Our target was a helix-turn-helix transcriptional regulator, possibly just one domain of the full protein. The site was a short loop and the helical surfaces around it, a mixture of charged side chains, hydrophobic patches and exposed backbone.

Here is the target sequence: MQHRNLRAEMAREGITMVDLANFLNVRYATVNEKVNGKYRFYYDEALKIKNRFFPNQSLEYLFANDDSQSNTKESESHDYSAVR

The binder was a nanobody, which started as: EVQLVESGGGVVQPGGSLRLSCAASGFTISSFRMSWVRQAPGKGPEWVSSIAKTSGIGLYADSVKGRFTISRDNSKNTLYLQMNSLRPEDTALYYCARDLVENLEVSYDYSSQGTLVTVSS

Predicted starting complex, target first:
């Protein structure tokens, strides 16, 4: 599952995958896989992204998967699970 | 009609500074991500810096971080690049571009013609 909120905020500001790759000093492919939910962001990576690009948005909002968003948690699923 | 007109290029010694300007017409500069791109003689285009739409957060290539600062003045509809601690390898044609961002990828839909920056002793 991709991080829809992160992608939406990136699109709103015009922040790209390459921008994140350069900022985090990682390969583009790695960022693409993490943004699309194939691999997890490390906590320090997520915090860096929030603090640099989206300081007015919470980590929980930005890095929620589609299944873990607050508007979809009626099923008692644990929102901190980053599994697809 | 969209137009981008840059200025501020010139010859400067290593360690010197220059400020490039890019005046936009036909659109509101703060509604778009904007970029500075440079092309050294005999080389392909190299991205230098971009500014985010609303927040105005600056983004920089590793080769210019800490030395260059992108900014804009929305009242003048103008993009700027402050270039400090210039090096001979910064010698290039510098142009500004309006970014088109789709699917979190950037391309340029309009660009200026460029202003030459020469850094030599």
């Amino acid at each position: 599952m991709q991080h829809r909120n992160l992608r939406a905020e990136m699109a709103r500001e015009g922040i790209t995958m390459v921008d994140l790759a350069n900022f985090l000093n990682v390969r583009y492919a790695t960022v693409n896989e993490k943004v699309n939910g194939k691999y997890r962001f490390y906590y320090d990576e997520a915090l860096k992204i929030k603090n640099r690009f989206f300081p007015n948005q919470s980590l929980e909002y930005l890095f929620a998967n589609d299944d873990s968003q607050s508007n979809t948690k009626e099923s008692e699923s644990h929102d901190y699970s980053a599994v697809r | 009609e969209v137009q981008l007109v840059e200025s501020g290029g010139g010859v400067v010694q290593p360690g010197g500074s220059l400020r490039l300007s890019c005046a936009a017409s036909g659109f509101t500069i703060s509604s778009f991500r904007m970029s500075w791109v440079r092309q050294a003689p005999g080389k392909g285009p190299e991205w230098v810096s971009s500014i985010a739409k609303t927040s105005g957060i600056g983004l920089y290539a590793d080769s210019v971080k800490g030395r260059f600062t992108i900014s804009r003045d929305n009242s003048k509809n103008t993009l700027y690049l402050q270039m400090n601690s210039l090096r001979p390898e910064d010698t290039a044609l510098y142009y500004c571009a309006r970014d088109l961002v789709e699917n979190l990828e950037v391309s340029y839909d309009y660009s200026s013609q460029g202003t030459l920056v020469t850094v030599s002793s």

Residues are numbered sequentially along each chain, without an antibody numbering scheme. Every structure, and every verdict on whether binding rose, fell or held steady, was computed rather than measured. Each candidate was made by mutating the running best, initially the starting nanobody.

We began with p.Leu104Ser. The binder's leucine lay against target Arg7, Met10, Ala11 and Met17, and shared a backbone hydrogen bond with that last methionine. The mutation was predicted to impair binding severely. No reliable bound arrangement emerged, probably because a small, polar serine could not cover the surface that leucine had buried.

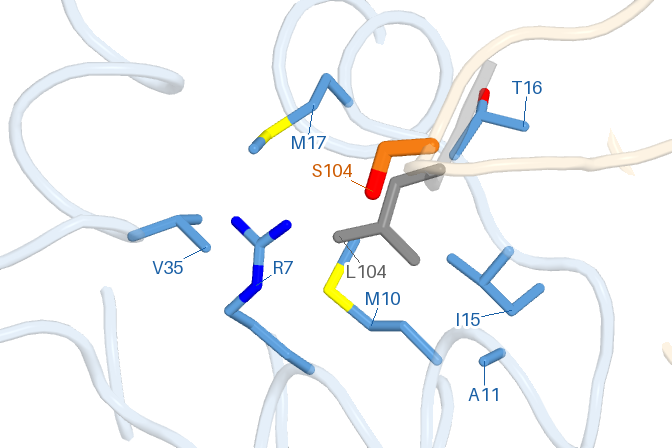
The p.Leu104Ser mutation is overlaid on the earlier pose, with the old side chain gray, the new one orange, and target residues including Arg7, Met10 and Met17 blue. Only one of the repeated predictions is pictured each time, with dashes for its possible hydrogen bonds; the description keeps to bonds found in a majority of the models.

Next came p.Arg33Tyr. This binder arginine formed a salt bridge with target Asp19 and a hydrogen bond to the backbone of target Gly14. The modelled interaction got weaker, and the nanobody could not be placed with confidence. Tyrosine can donate a hydrogen bond, but it lacks the positive charge that presumably suited the aspartate.

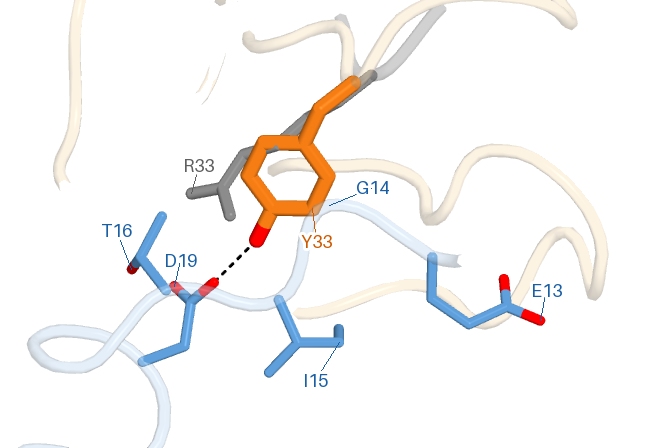
Here p.Arg33Tyr is shown beside target Gly14 and Asp19.

With p.Arg33Gly, the side chain that reached target Gly14 and Asp19 was removed altogether. Predicted binding fell sharply. There was no dependable pose to inspect, but glycine could supply neither side-chain interaction, and it may also have loosened the binder's backbone.

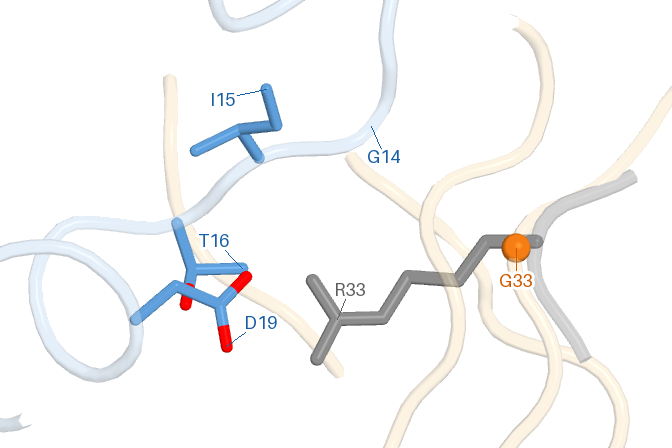
The site of p.Arg33Gly appears with target Gly14, Ile15, Thr16 and Asp19.

The candidate p.Arg33Thr + p.Val101Tyr + p.Leu104Ile changed the same arginine, a valine resting on target Gly14 and Thr16, and the leucine beside target Met10 and Met17. The modelled interaction became much weaker, with no convincing complex. Losing the arginine could have been enough, so this said little about the tyrosine or isoleucine.

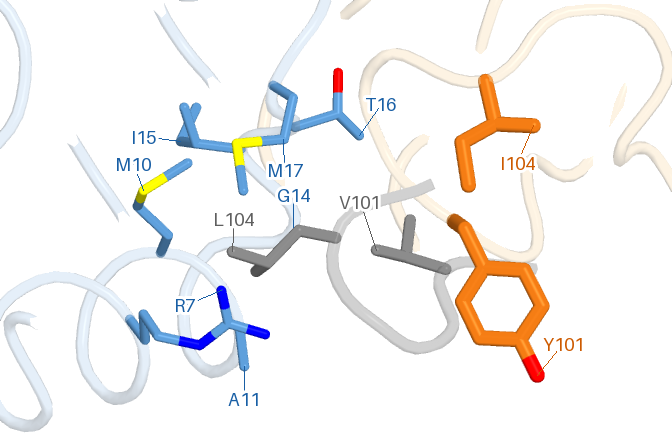
Mutations p.Val101Tyr + p.Leu104Ile are overlaid on the earlier pose near target Met10, Gly14, Thr16 and Met17.

In p.Arg33Asn + p.Ser55Glu + p.Gly58Ser, the arginine changed along with binder Ser55, which hydrogen-bonded to target Glu13, and binder Gly58, whose backbone bonded to target Arg52. This was predicted to impair binding greatly, and the pose was uncertain. Besides removing the salt bridge, it may have brought one negative glutamate up against another.

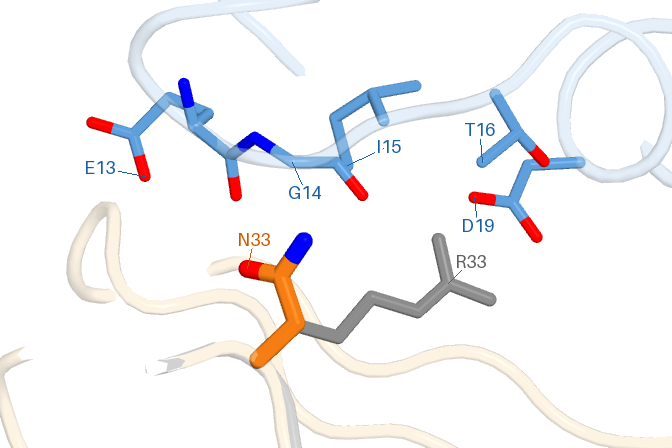
The p.Arg33Asn mutation is superimposed on the earlier pose beside target Glu13, Gly14 and Asp19.

Then came p.Ile57Leu, at a binder residue lying against target Arg52 and Phe53. The modelled interaction got stronger. Leucine kept the same partners, and elsewhere binder Val106 came to rest on target Thr16. Moving the side chain's branch point outward may have eased the fit, although the contacts did not establish why. This candidate became the running best.

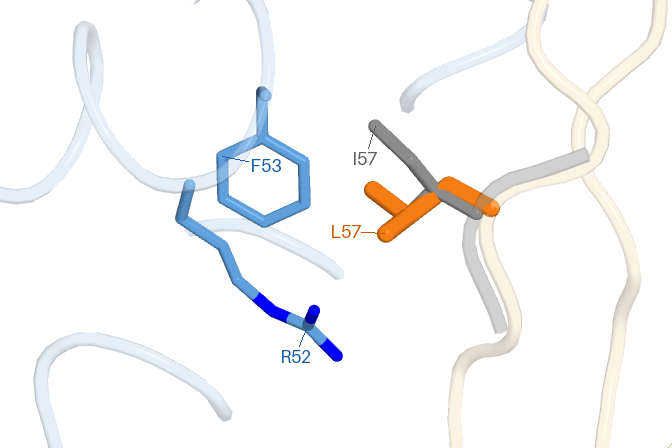
Here p.Ile57Leu is drawn with target Arg52 and Phe53.

On that background came p.Thr54Pro + p.Leu59Tyr + p.Leu104Phe. Binder Thr54 had a backbone hydrogen bond to target Glu13, binder Leu59 touched target Asp19 and Phe53, and binder Leu104 covered the patch around target Met10. A large loss of binding was predicted, without a trustworthy pose. Proline has no backbone amide hydrogen to donate, and the aromatic rings needed more room, but these possible causes could not be separated.

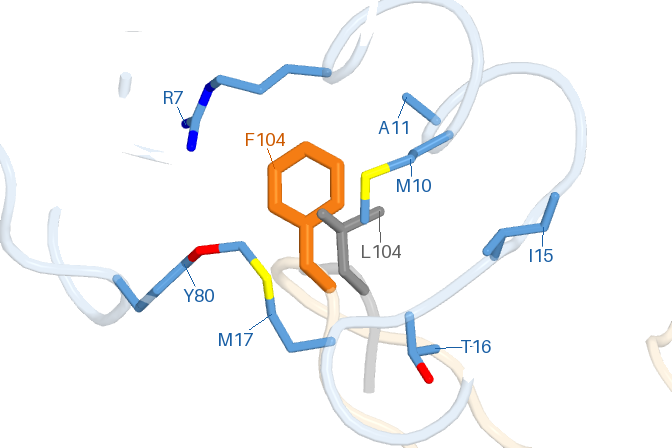
The p.Leu104Phe mutation is shown among target Arg7, Met10, Ala11 and Met17.

Now consider p.Lys53Ala + p.Thr54Arg + p.Leu57Val. Binder Lys53 and Thr54 both engaged target Glu13 through their backbones, with the lysine also leaning on it, while binder Leu57 met target Arg52 and Phe53. The modelled interaction weakened drastically, and no clear binding mode remained. Shortening the side chains at binder positions 53 and 57 might have cost useful packing.

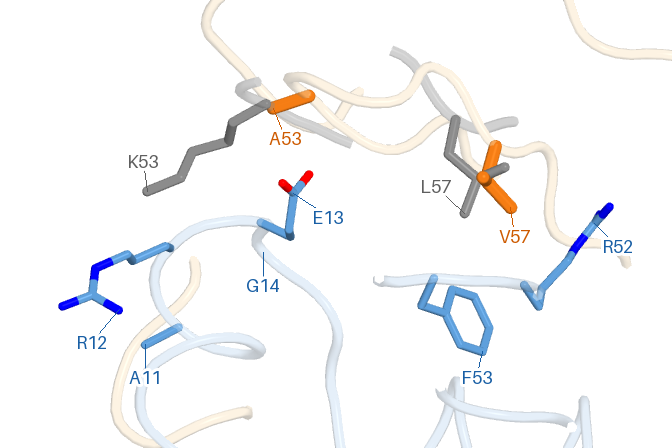
Mutations p.Lys53Ala + p.Leu57Val appear near target Arg12, Glu13, Arg52 and Phe53.

The mutation p.Phe32Tyr added a hydroxyl to a binder residue that had no lasting contact with the target. Predicted binding was essentially unchanged. Tyrosine found no steady partner either, which probably explained the indifference, and the running best stayed as it was.

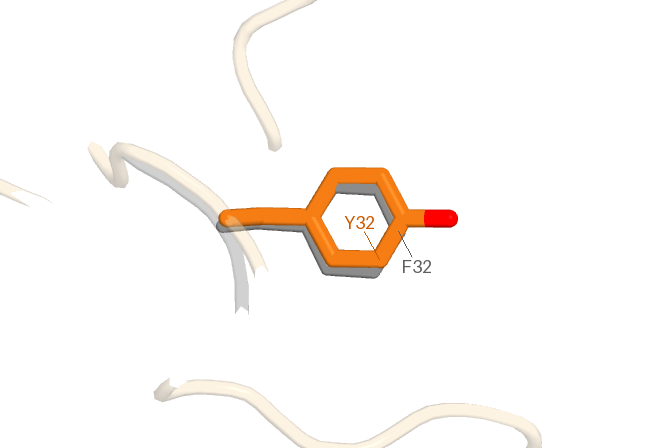
Here p.Phe32Tyr is shown with no target residue near enough to draw.

It reappeared in p.Phe32Tyr + p.Ala52Leu + p.Thr54Ser. Binder Ala52 only grazed target Glu13 and Ile15, while binder Thr54 made its backbone bond to that glutamate. The combination was predicted to improve binding. In the binder, Leu52 now nestled against both of those target residues, Ser54 preserved the backbone bond, and Tyr32 still had no steady contact. Filling spare room with leucine was the likeliest explanation, though it was not tested alone. All three mutations passed into the running best.

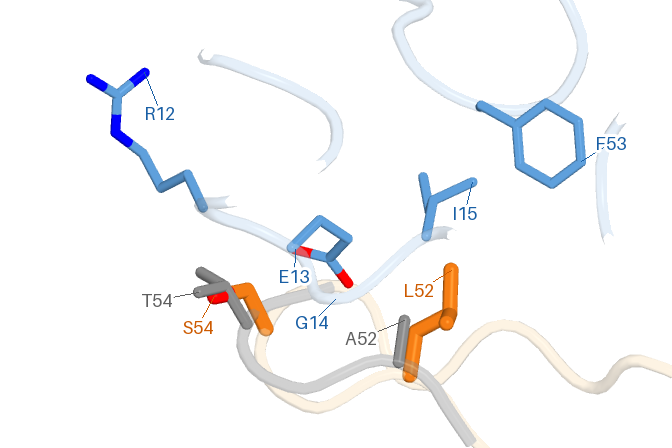
Mutations p.Ala52Leu + p.Thr54Ser are drawn beside target Glu13, Ile15 and Phe53.

From there came p.Ser54Arg + p.Ser55His + p.Leu57Val. Both binder serines hydrogen-bonded to target Glu13, and the leucine spanned target Arg52 and Phe53. The modelled interaction got far weaker. The new arginine formed a salt bridge with target Glu13, and binder Leu52 reached target Phe53, but the histidine hardly met the glutamate and the valine lost target Arg52. The lost hydrogen bonds and packing apparently outweighed the gains.

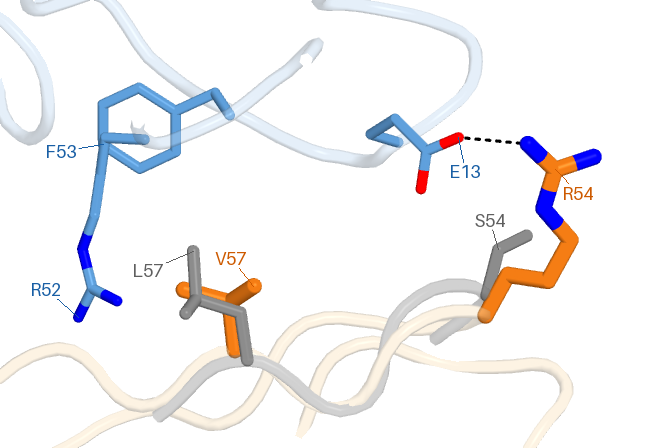
Mutations p.Ser54Arg + p.Leu57Val are shown with target Glu13, Arg52 and Phe53.

The candidate p.Leu52Ala + p.Ser54Thr + p.Gly58Pro replaced the leucine on target Glu13 and Ile15, along with residues whose backbones bonded to target Glu13 and Arg52, respectively. It was predicted to impair binding. Proline kept the bond to target Arg52, but alanine merely brushed the leucine's partners, and threonine touched the glutamate without the hydrogen bond. That fitted a preference for bulk at binder position 52, although proline could also have strained the backbone.

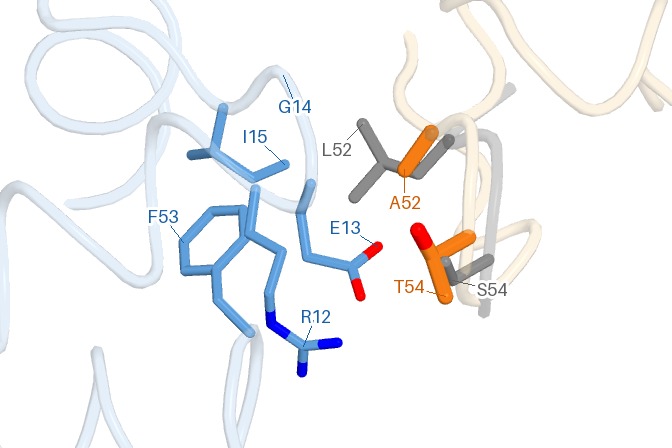
Mutations p.Leu52Ala + p.Ser54Thr appear beside target Glu13, Ile15 and Phe53.

We then saw p.Arg33Asn on its own, again at the partner of target Gly14 and Asp19. Computed binding dropped steeply. Asparagine hydrogen-bonded to the target backbone at Glu13 and Gly14, yet the salt bridge was gone. This suggested that neutral hydrogen bonds could not replace arginine's charge and reach.

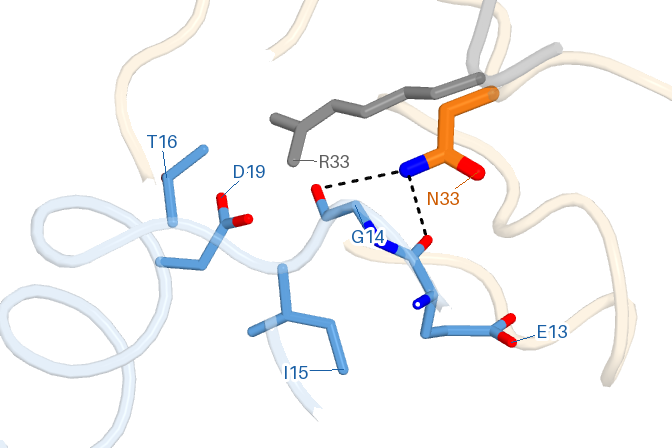
Here p.Arg33Asn is drawn with target Glu13, Gly14 and Asp19.

Next, p.Ser55His + p.Leu57Met + p.Leu104Phe changed the serine bonded to target Glu13, the leucine on target Arg52 and Phe53, and the leucine by target Met10 and Met17. The modelled interaction weakened. Methionine and phenylalanine retained their predecessors' contacts, but histidine only skimmed the glutamate, and binder Asn103 lost its hydrogen bond to target Arg7. A ring could apparently fit at binder position 104, so the cost may have lain in the lost polar contacts.

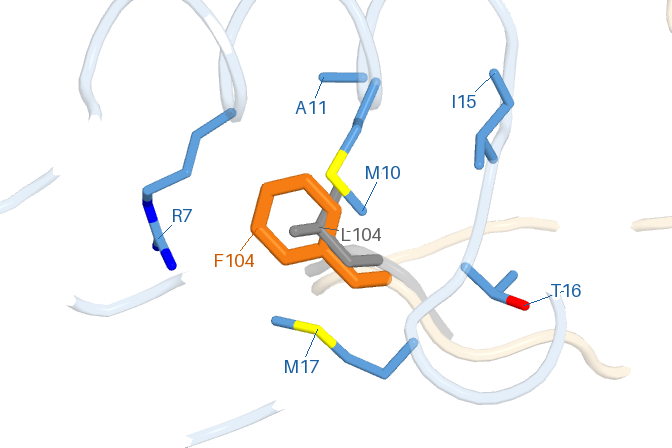
The p.Leu104Phe mutation appears against target Arg7, Met10, Ala11 and Met17.

With p.Glu105Ile, we moved to a binder glutamate that hydrogen-bonded to target Tyr28. The mutation was predicted to impair binding. Isoleucine made only glancing contact with target Thr16, and the likely problem was that its hydrocarbon side chain could not accept a hydrogen bond from the tyrosine.

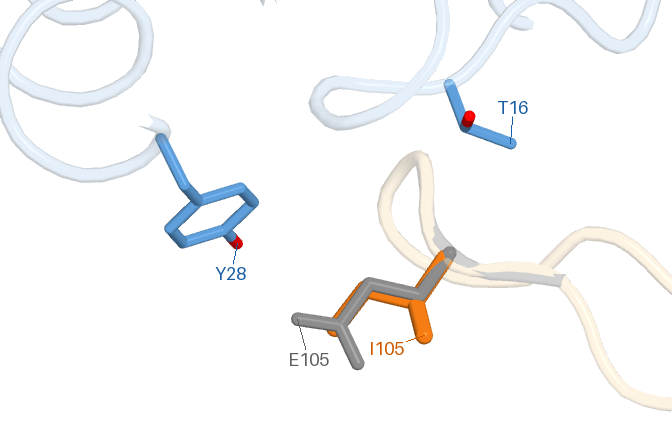
Here p.Glu105Ile is shown with target Thr16 and Tyr28.

Another candidate carried p.Lys53Asn + p.Leu59Arg + p.Leu104Phe. In the running best, the lysine leaned on target Glu13 and bonded to the backbone of target Arg12. Binder Leu59 touched target Asp19 and Phe53, and binder Leu104 occupied its usual patch. The modelled interaction was much weaker, and the nanobody's placement was unresolved. Putting a charge where leucine had met an aromatic ring may have contributed, though no mutation could be singled out.

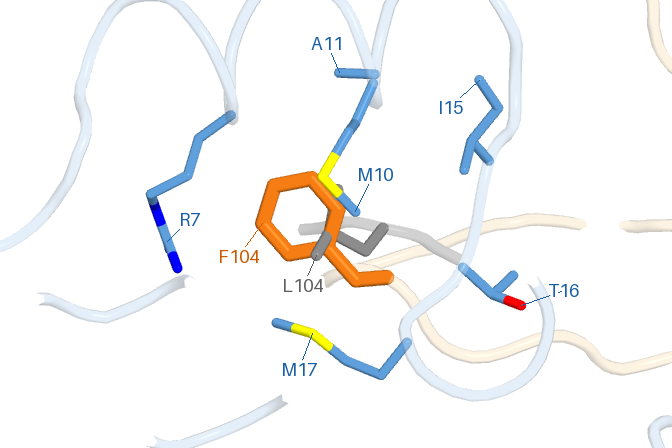
The p.Leu104Phe mutation is drawn near target Arg7, Met10, Ala11 and Met17.

The mutation p.Arg33Leu put a hydrophobic residue in place of the arginine that engaged target Gly14 and Asp19. The prediction was severely impaired binding, with no credible pose. Leucine offered bulk, but presumably nothing to satisfy the aspartate or the exposed backbone.

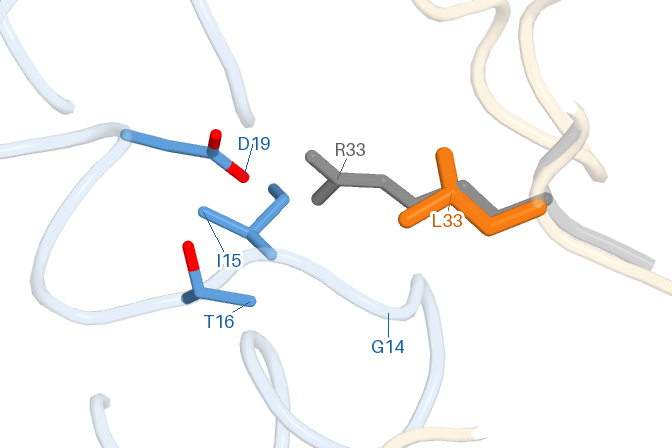
The p.Arg33Leu mutation is overlaid on the earlier pose beside target Gly14 and Asp19.

In p.Arg33Asp + p.Leu52Asn + p.Leu57Arg, that arginine changed together with the leucine on target Glu13 and Ile15 and the leucine on target Arg52 and Phe53. The modelled interaction weakened greatly, leaving no reliable complex. Plausibly, like charges now faced target Asp19 and Arg52, while asparagine made a poor partner for target Ile15.

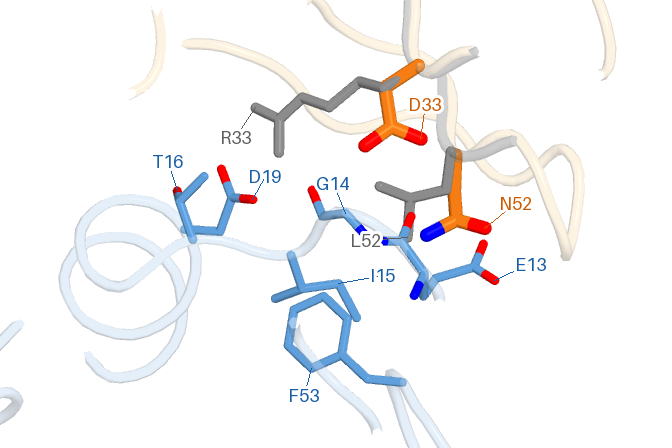
Mutations p.Arg33Asp + p.Leu52Asn are superimposed on the earlier pose near target Glu13, Ile15 and Asp19.

Then came p.Lys53Arg + p.Ser54Arg + p.Leu57Ile. The lysine contacted target Arg12 and Glu13, the serine's backbone bonded to that glutamate, and the leucine lay on target Arg52 and Phe53. This candidate was predicted to improve binding and became the running best. Binder Arg53 kept the lysine's contacts, adding packing against target Arg12 and a backbone-to-backbone bond with target Glu13. Binder Arg54 gave up the serine's bond and also lay against target Arg12, despite their like charges. Binder Ile57 touched only target Arg52, while binder Leu52 picked up target Phe53. Broader packing may have outweighed the repulsion, but no single mutation could take the credit.

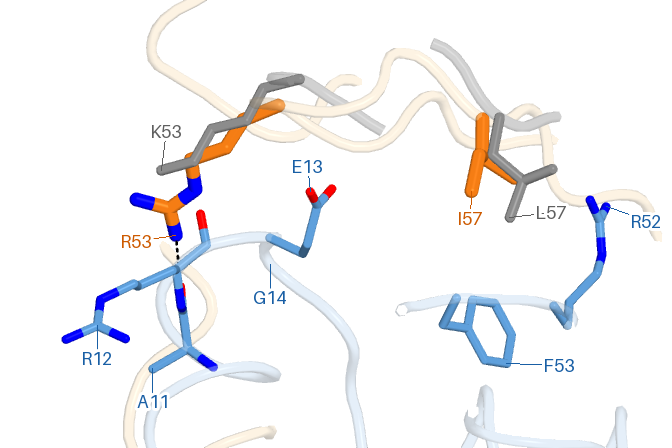
Mutations p.Lys53Arg + p.Leu57Ile appear with target Arg12, Glu13, Arg52 and Phe53.

That candidate was the best overall, with a confidently modelled interface and far stronger predicted binding than the start. Its net changes were p.Phe32Tyr + p.Ala52Leu + p.Lys53Arg + p.Thr54Arg, since binder position 57 had returned to isoleucine.

Its sequence was: EVQLVESGGGVVQPGGSLRLSCAASGFTISSYRMSWVRQAPGKGPEWVSSILRRSGIGLYADSVKGRFTISRDNSKNTLYLQMNSLRPEDTALYYCARDLVENLEVSYDYSSQGTLVTVSS

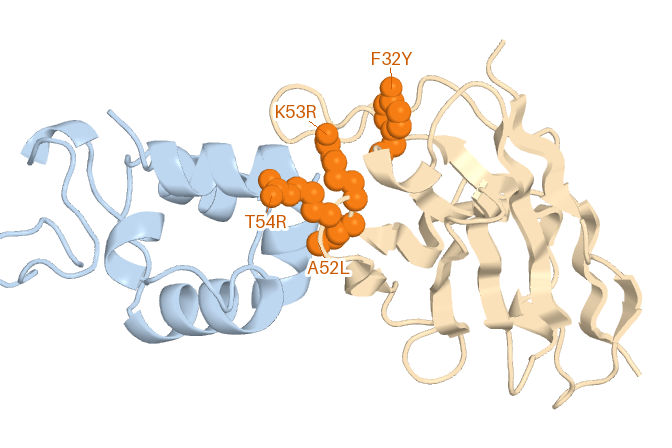
The whole final complex is shown with the target pale blue, the binder pale orange, and side chains that differ from the start as orange spheres.

So what did this target want from a binder? The predictions most clearly favored arginine at binder position 33, reaching both target Asp19 and the backbone of target Gly14. They also favored leucine at binder position 104, covering target Arg7, Met10, Ala11 and Met17, and a hydrogen-bond acceptor such as glutamate at binder position 105, facing target Tyr28.

Around these, the favored designs placed hydrophobic side chains near target Ile15, Arg52 and Phe53, with leucine at binder positions 52 and 59 and leucine or isoleucine at 57. They kept hydrogen bonds from binder Ser55 to target Glu13, from the backbone of binder Gly58 to target Arg52, and from binder Asn103 to target Arg7. The best also laid arginines at binder positions 53 and 54 against target Arg12. These preferences were less certain, since most rested on combined mutations or on contacts alone.

The predictions argued against giving up the binder's salt bridge at position 33, putting a small polar residue at 104, or making 105 hydrophobic. More tentatively, they disfavored larger residues at binder positions 55 and 59, and valine at 57. Above all, they favored adding packing around the target's short loop while leaving the main polar and hydrophobic anchors in place.